# Reading a minibinder's interface with an ASCH domain

Let us begin with a tyrosine on one of the target's strands, offering a flat ring to lean against and a hydroxyl to hydrogen-bond with. The site around it is built from strands, loops and a little helix, with several arginines scattered across them. Our target is an ASCH domain-containing protein, and our binder is a 73-residue minibinder.

Here is the target sequence: MVAFNFAPEFAGPVERRVKRTTIRQTRRAKVGDRIQLYTGQRTAECRKLTEDDPACTRVTYIAIRASGITLGNVEGLPRNRDEFARLDGFEDYAAMLNWFQQRYGASEFVGYLHQWEWQE

And here is the starting design: NNDEEGEGLPPAEQRRAKRRMLRELRAHLRRLQRAYARARREGSAAAAEIAEQIEITQAAIEATQRMLDLANQ

Co-folded model of the target and the binder:
């Protein structure tokens, strides 16, 4: 059982089940783990974003650089970096890159992409 | 955002996480290299896919090492 928290600007896409990925500095889950999706953790506004807890379907390496994205596993993900960035909740790749650069204070970011799916 | 809001890692723990990532990537690379050698010996069509995964894993190691080196400056 793994919990992910999302800032308000990303909570909507997650709640609507459009955003099914998150990029974190560490490996937070393994394939098969149930994921709890939250916003506002440790505040009075804490709430769960979806009624059903999805299952983790992918955990793989990601590097975010000015030259583009490197993914350990690309199967079923957009090959176009702008389309990938939009799936992750950004306007385009330039916005995604800038967001990670500003948040972590480095020209590039390396970490893990986590993906989940709800069972139908 | 896709961050760890409220659960962010201190700088030392971030460096430890990157060292662990390097260890995992290097172990994975070794497994891929062994699988590649087997696929080559057997004439398996999987050899090309494994070679691609080796290149990706090597690039990941280089990027992660670069980030760790910058963090130690």
């Amino acid at each position: 059982m793994v919990a992910f928290n999302f800032a308000p600007e990303f909570a909507g896409p997650v709640e609507r089940r459009v955003k099914r990925t998150t990029i974190r500095q560490t490996r937070r889950a393994k394939v098969g783990d149930r994921i709890q999706l939250y916003t506002g953790q440790r505040t009075a506004e804490c709430r769960k974003l979806t009624e059903d807890d999805p299952a983790c379907t992918r955990v793989t390496y990601i590097a975010i650089r000015a030259s583009g994205i490197t993914l350990g596993n690309v199967e079923g993900l957009p090959r176009n970096r702008d389309e990938f960035a939009r799936l992750d909740g950004f306007e385009d790749y330039a916005a995604m890159l800038n967001w990670f650069q500003q948040r972590y204070g480095a020209s590039e970011f390396v970490g893990y992409l986590h993906q989940w799916e709800w069972q139908e | 955002n896709n961050d760890e809001e409220g659960e962010g890692l201190p700088p030392a723990e971030q460096r430890r996480a990157k060292r662990r990532m390097l260890r995992e990537l290097r172990a994975h690379l070794r497994r891929l290299q062994r699988a590649y050698a087997r696929a080559r010996r057997e004439g398996s069509a999987a050899a090309a896919e494994i070679a691609e995964q080796i290149e990706i894993t090597q690039a990941a190691i280089e990027a992660t090492q670069r980030m760790l080196d910058l963090a130690n400056q």

Every structure and outcome we discuss is a model's prediction, and none comes from an experiment. We compare each variant with the running best, and carry its mutations forward only if it ranks higher. Mutated residues always belong to the binder.

## The N-terminal loop and the second helix

We start in the binder's N-terminal loop, with glutamate in place of Asn2. The starting design cannot be placed reliably on the target, so the asparagine has no contacts we can name. The predicted result is essentially no change from the running best. The placement stays uncertain, and we keep Asn2.

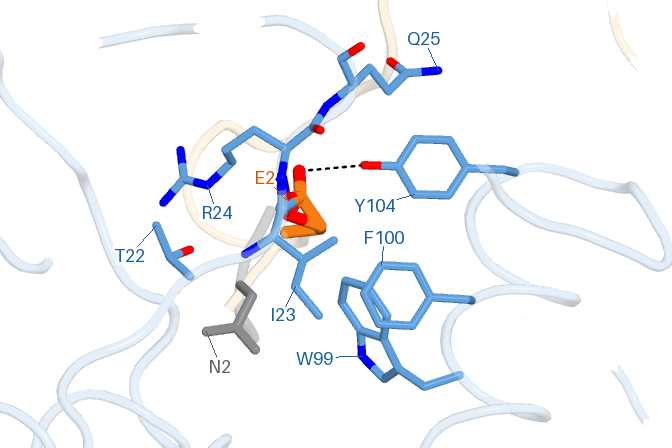
Glutamate in place of Asn2, with the old side chain gray, the new one orange, and target residues including Arg24, Gln25 and Trp99 blue. The close-ups each come from a single predicted structure, whose polar contacts are dashed; the text goes by what most predictions agree on, which may be fewer bonds.

Now take tryptophan in place of Glu7 in the loop, together with tyrosine in place of Met67 in the second helix. Again, neither original residue has an assignable partner. In this variant, predicted recognition of the target is poorer. No dependable arrangement emerges, so we cannot say which aromatic is responsible.

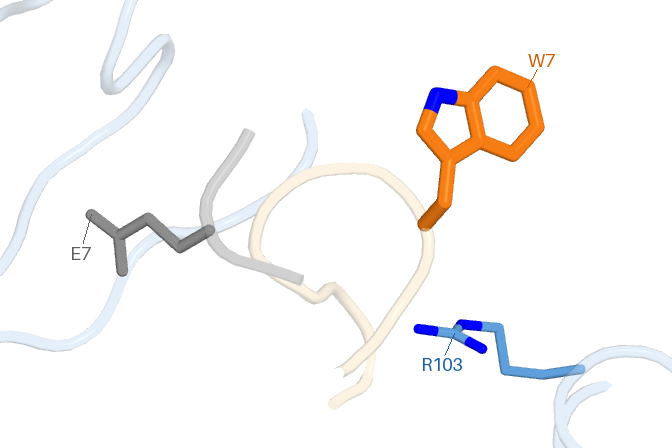
Tryptophan in place of Glu7, with the target's Arg103 and the old binder laid onto the new pose.

Next comes glutamate in place of Ala59, a second-helix residue whose contacts are likewise undefined. Binding-wise, this variant is predicted to be improved, and it becomes the running best. We now have a pose to read, in which Glu59 lightly brushes the target's Arg65 and Thr70. A carboxylate near an arginine plausibly helps to orient the helix, as alanine's methyl group could not.

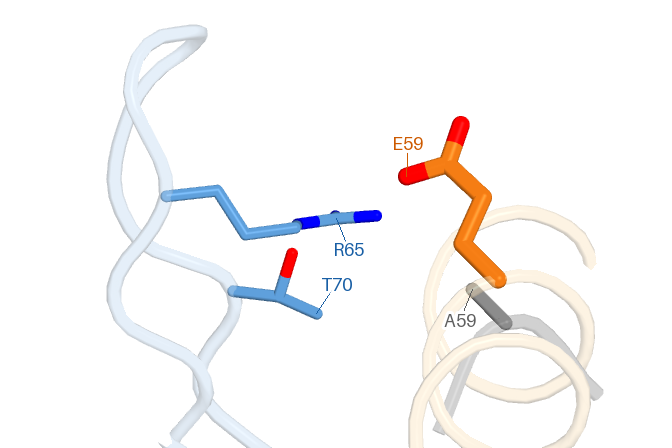
Glutamate in place of Ala59, beside the target's Arg65 and Thr70.

## The loop near the target's Asn5 and Arg103

With Glu59 on board, consider leucine in place of Glu5, a loop residue that grazes the target's Asn5 and Arg103. Here the computed binding is weaker than that of the running best. The binder's position becomes uncertain again, leaving no contacts to explain why.

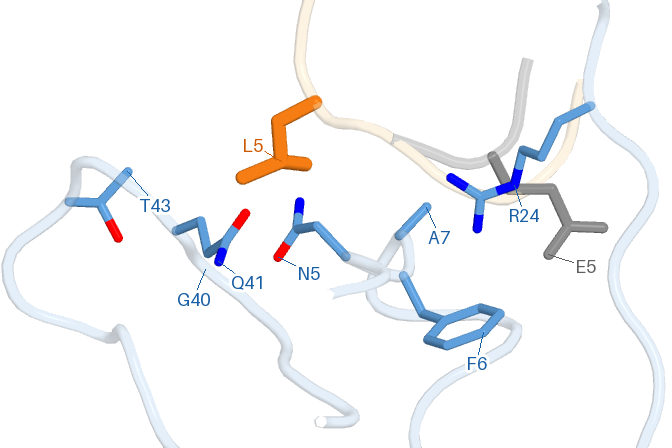
Leucine in place of Glu5, laid onto the earlier pose near the target's Asn5, Arg24 and Gln41.

What about glycine in place of that same Glu5, with its faint reach toward Asn5 and Arg103? With this mutation applied, binding is expected to be maintained. Glycine retains only a slight contact with the target's Asn5, and Glu5 stays. Since the carboxylate seems dispensable, lost charge alone is unlikely to explain the leucine result.

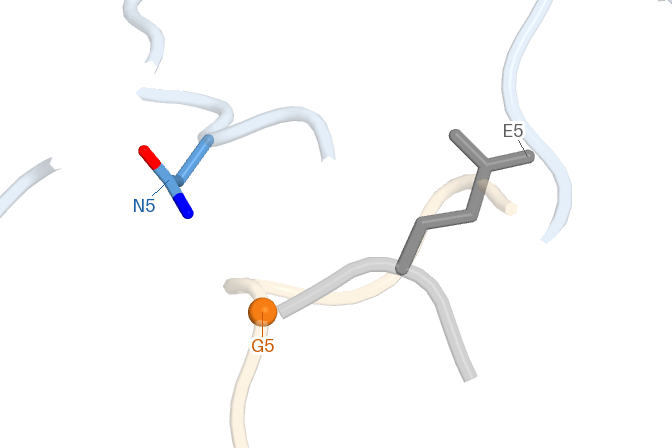
Glycine in place of Glu5, with the target's Asn5 and the old binder laid onto the new pose.

One position back, we have proline in place of Glu4, which sits loosely against the target's Asn5, Arg24 and Arg103. In the model, this appears to compromise binding. The proline does rest against the target's Asn5 and Phe6, but it also restricts the backbone and removes an amide hydrogen, which may cost more than the packing returns.

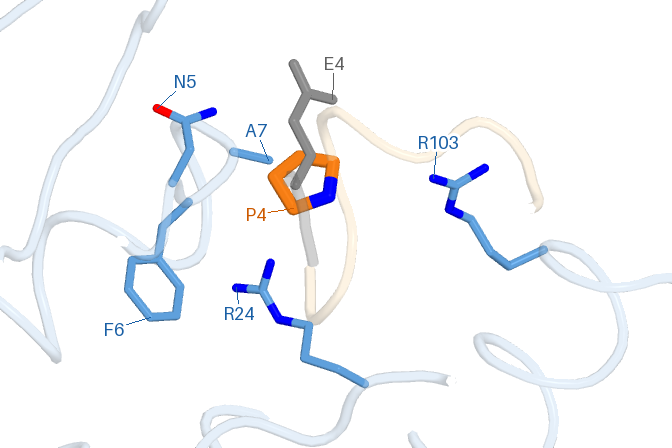
Proline in place of Glu4, with target residues including Asn5, Phe6 and Arg24.

The next variant pairs glutamate in place of Asn1 with leucine in place of Gln14, in the first helix. The original residues skim the target's Asn5 and Gln25, respectively. The prediction is a regression from the running best. Glu1 finds no lasting partner, while Leu14 still skims Gln25. Elsewhere, binder Lys18 gains a hydrogen bond to the backbone of target Val110, and the backbone of binder Ala60 loses one to target Tyr61. That exchange may be unfavorable, but we cannot assign it to either mutation.

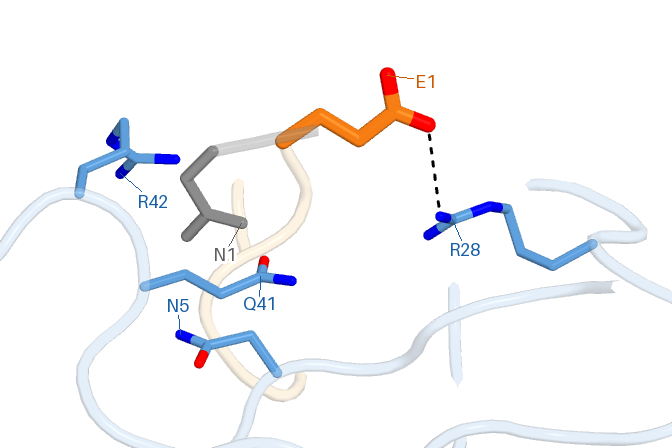
Glutamate in place of Asn1, with the target's Asn5, Arg28, Gln41 and Arg42.

Now combine proline in place of Glu4 with aspartate in place of Glu5. Both glutamates lie at the fringe of the target's Asn5 and Arg103, and Glu4 also approaches Arg24. In this variant, modelled recognition is poorer, and the binder has no well-defined position. That agrees with the result for proline alone, though the aspartate's share is unknown.

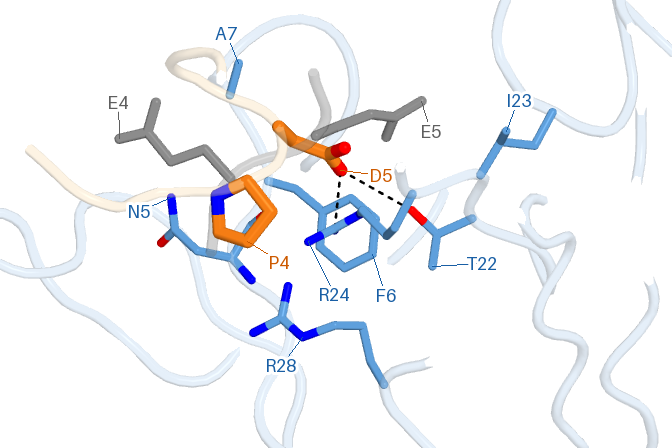
Proline in place of Glu4 and aspartate in place of Glu5, with target residues including Asn5, Phe6 and Arg24.

At the tip of the chain, take leucine in place of Asn1, whose only contact is a glancing one with the target's Asn5. As for binding, this variant is predicted to be impaired. The pose is no longer trustworthy, something so slight an original contact does not explain.

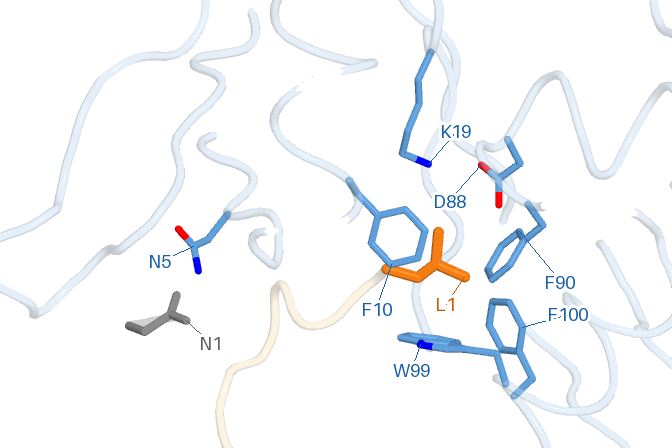
Leucine in place of Asn1, laid onto the earlier pose with target residues including Asn5, Phe10 and Lys19.

## The helices and loop around the target's strands

Here we have tyrosine in place of Gly6 and isoleucine in place of Arg66. The glycine's backbone hydrogen-bonds to the target's Arg103. Arg66, on the second helix, forms a salt bridge with the target's Glu108 while lying near its like-charged Arg65. Predicted binding is far weaker than that of the running best, and no reliable pose remains. Lost loop flexibility, the lost salt bridge, or both could be responsible.

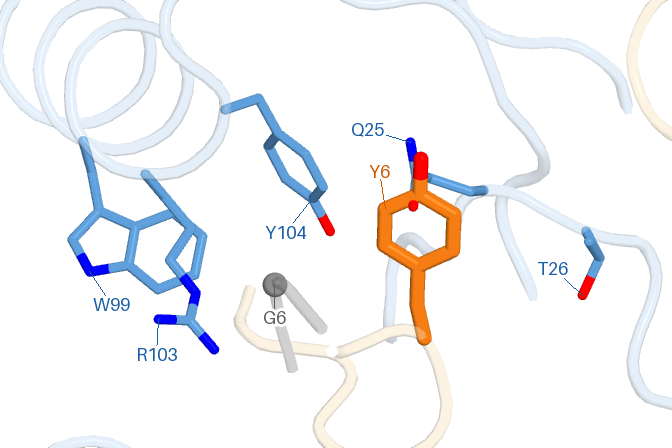
Tyrosine in place of Gly6, laid onto the earlier pose near the target's Trp99, Arg103 and Tyr104.

Also on the second helix, consider valine in place of Ala63, which just reaches the target's Tyr61, Arg65 and Val110. With valine there, binding is expected to be enhanced, and we carry it forward alongside Glu59. Val63 settles against the target's Arg65, and binder Met67 now packs against target Phe109. Remember that arginine has a hydrocarbon stem as well as a charge, so a somewhat larger nonpolar neighbor may simply fit it better.

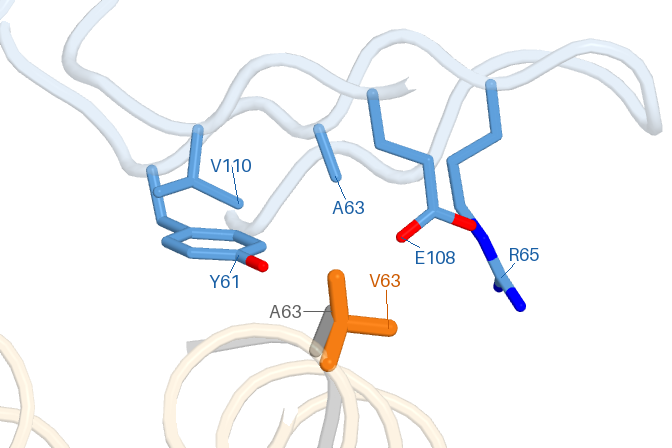
Valine in place of Ala63, with target residues including Tyr61, Arg65 and Val110.

Next is glutamate in place of Arg66, reversing the charge that sits near the target's Arg65 and pairs with its Glu108. In this variant, predicted recognition is far poorer. Glu66 ends up close to Glu108, so an attraction has presumably become a repulsion. A new hydrogen bond from binder Asn1 to target Asp88 does not make up the difference.

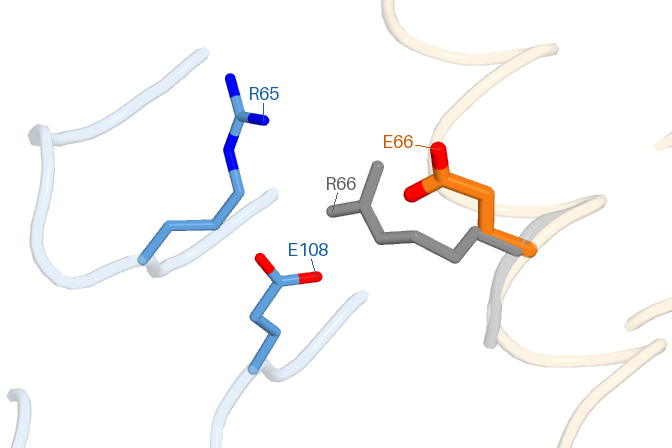
Glutamate in place of Arg66, with the target's Arg65 and Glu108.

Another variant combines asparagine in place of Asp3 with glutamate in place of Arg66. Asp3 lies against the target's Arg24 in a salt bridge, and Arg66 has its bridge to Glu108. Binding-wise, the variant is computed to be severely impaired. Asn3 holds Arg24 through a backbone hydrogen bond, and Glu66 again faces a like charge. Since Glu66 alone gives a large drop, we learn little about the asparagine.

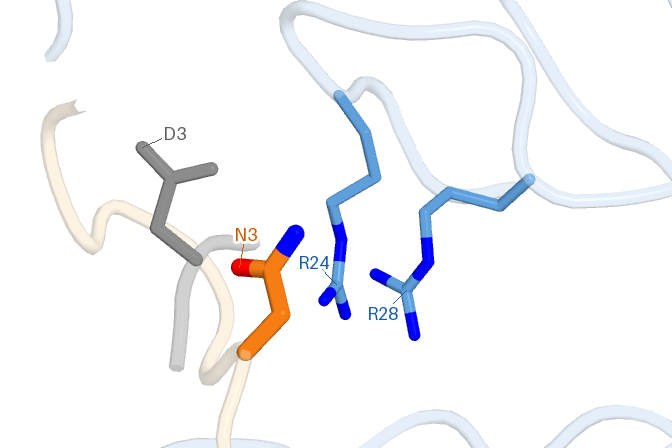
Asparagine in place of Asp3, with the target's Arg24 and Arg28 and the old binder laid onto the new pose.

Over on the first helix, take valine in place of Met21. The methionine nestles among the target's Tyr61, Val110, Gly111 and Tyr112. Per the prediction, this mutation compromises binding heavily. The binder can no longer be positioned with confidence. Valine is short, branched and less comfortable in a helix, and it probably cannot cover a patch that long, flexible methionine spans.

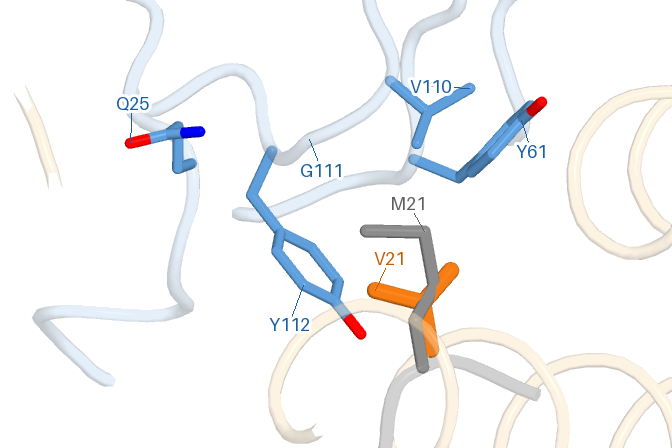
Valine in place of Met21, with target residues including Tyr61, Val110, Gly111 and Tyr112.

A turn along, we have tyrosine in place of Glu24, which makes a salt bridge with the target's Arg27 and a hydrogen bond with its Tyr112. The computed result is a step down from the running best. The new tyrosine makes no persistent contact, and binder Ala60 and Thr64 lose their hydrogen bonds to target Tyr61, although the Gly6 backbone picks one up with target Arg103. Glu24 may therefore help to seat both helices.

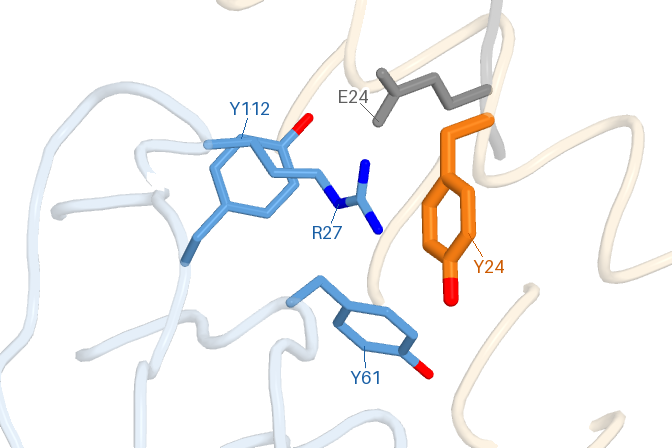
Tyrosine in place of Glu24, with the target's Arg27, Tyr61 and Tyr112.

## The loop near the target's Arg24 and Gln25

Back in the loop, consider leucine in place of Glu4, still in loose contact with the target's Asn5, Arg24 and Arg103. In this variant, predicted recognition is intact, and the running best stays as it is. Leu4 merely brushes Asn5. This suggests that proline's trouble here comes from its backbone more than from the missing charge.

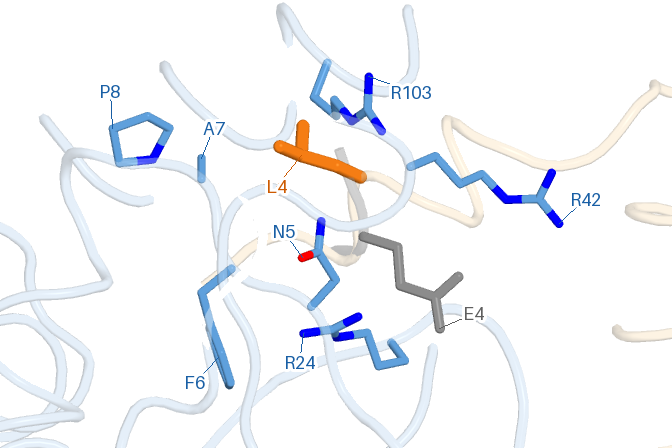
Leucine in place of Glu4, with target residues including Asn5, Arg24 and Arg103.

Now take leucine in place of Glu5 together with proline in place of Gly8. In the running best, Glu5 grazes the target's Asn5 and Arg42, and Gly8 grazes its Gln25. Binding-wise, this variant is predicted to be greatly improved, and both mutations go forward.

Leu5 tucks against the target's Asn5, Gln41 and Arg42, while Pro8 leans on its Tyr104. Binder Asp3 also gains a hydrogen bond from its backbone to target Arg24, and it both packs against Gln25 and bonds to that residue's backbone. Proline may stiffen the loop into a shape where leucine becomes useful. Recall that leucine alone ranks worse, but that variant also lacks Val63, so neither mutation can take sole credit.

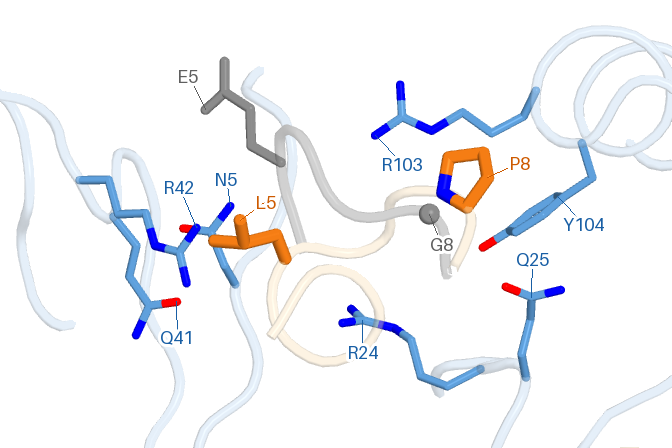
Leucine in place of Glu5 and proline in place of Gly8, with the target's Asn5, Gln41, Arg42 and Tyr104 and the old binder laid onto the new pose.

Next comes threonine in place of Asp3. The aspartate now fits against the target's Arg24, Gln25, Thr26 and Arg28, with hydrogen bonds to all but Arg28. Modelled binding is weaker than that of the running best. Thr3 lies against the target's Trp99 and Phe100 instead. Binder Glu4 loses its packing with target Ala3 and its hydrogen bonds to Arg24 and Gln41, although Pro8 adds contact with target Arg103. The small carboxylate seems to pin this stretch of loop among the arginines.

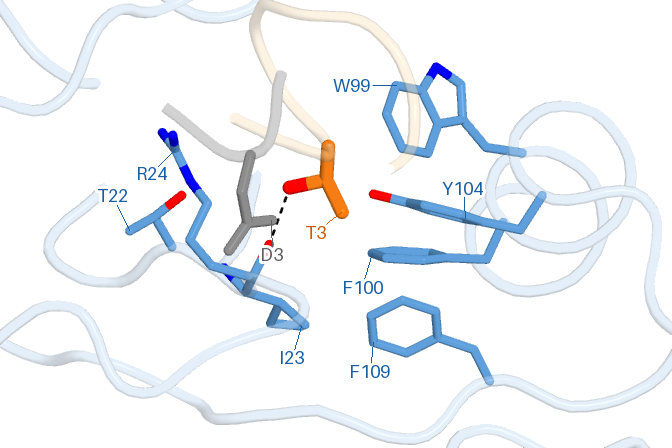
Threonine in place of Asp3, with the target's Arg24, Trp99 and Phe100 and the old binder laid onto the new pose.

And what of glutamate in place of Pro8, whose ring rests on the target's Tyr104? With this mutation applied, binding is expected to be sharply reduced. Glu8 makes a salt bridge with the target's Arg103, but the pose shifts. Binder Asn1 picks up target Phe10 and Lys19, while Asp3 loses its packing against Arg24 and Gln25 and its hydrogen bond to the Gln25 backbone. A new salt bridge is apparently a poor trade for the proline's packing and rigidity.

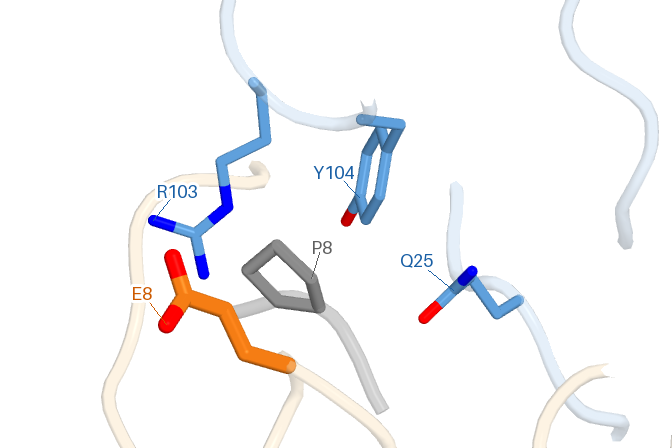
Glutamate in place of Pro8, with the target's Gln25, Arg103 and Tyr104.

## The interface as a whole

The best design overall has leucine in place of Glu5, proline in place of Gly8, glutamate in place of Ala59 and valine in place of Ala63. Its predicted binding is far better than that of the start, and its interface is modelled with confidence.

Here is its sequence: NNDELGEPLPPAEQRRAKRRMLRELRAHLRRLQRAYARARREGSAAAAEIAEQIEITQEAIEVTQRMLDLANQ

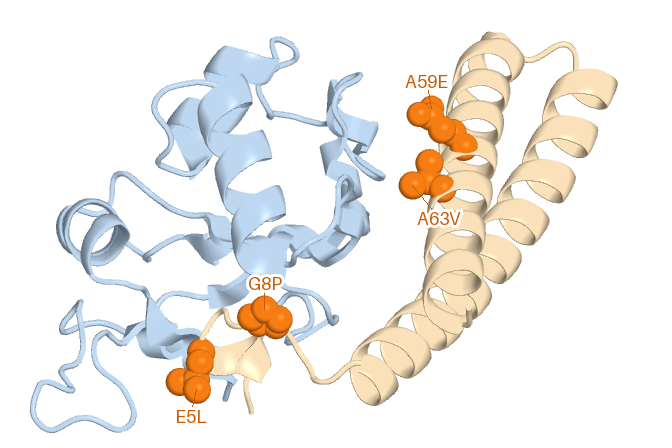
The whole final complex, with the target pale blue, the binder pale orange, and side chains that differ from the start as orange spheres.

So what does this target want? On the binder's first helix, the predictions favor a long, flexible nonpolar side chain at position 21, lying against the target's Tyr61, our opening tyrosine. They also favor a carboxylate at 24 for the target's Arg27 and Tyr112. On the second helix, they favor an acid at 59, which in the final model forms a salt bridge with the target's Arg65, a compact nonpolar residue at 63 against that same arginine, and a positive charge at 66 facing its Glu108.

In the loop, the predictions favor aspartate at 3 against the target's Arg24 to Thr26, and leucine at 5 in company with proline at 8, which rests on its Tyr104. They argue against proline at 4, leucine at 1, valine at 21 and tyrosine at 24. They also warn against adding acids indiscriminately to suit an arginine-rich surface: glutamate helps predicted binding at 59, yet costs a great deal at 8 and at 66.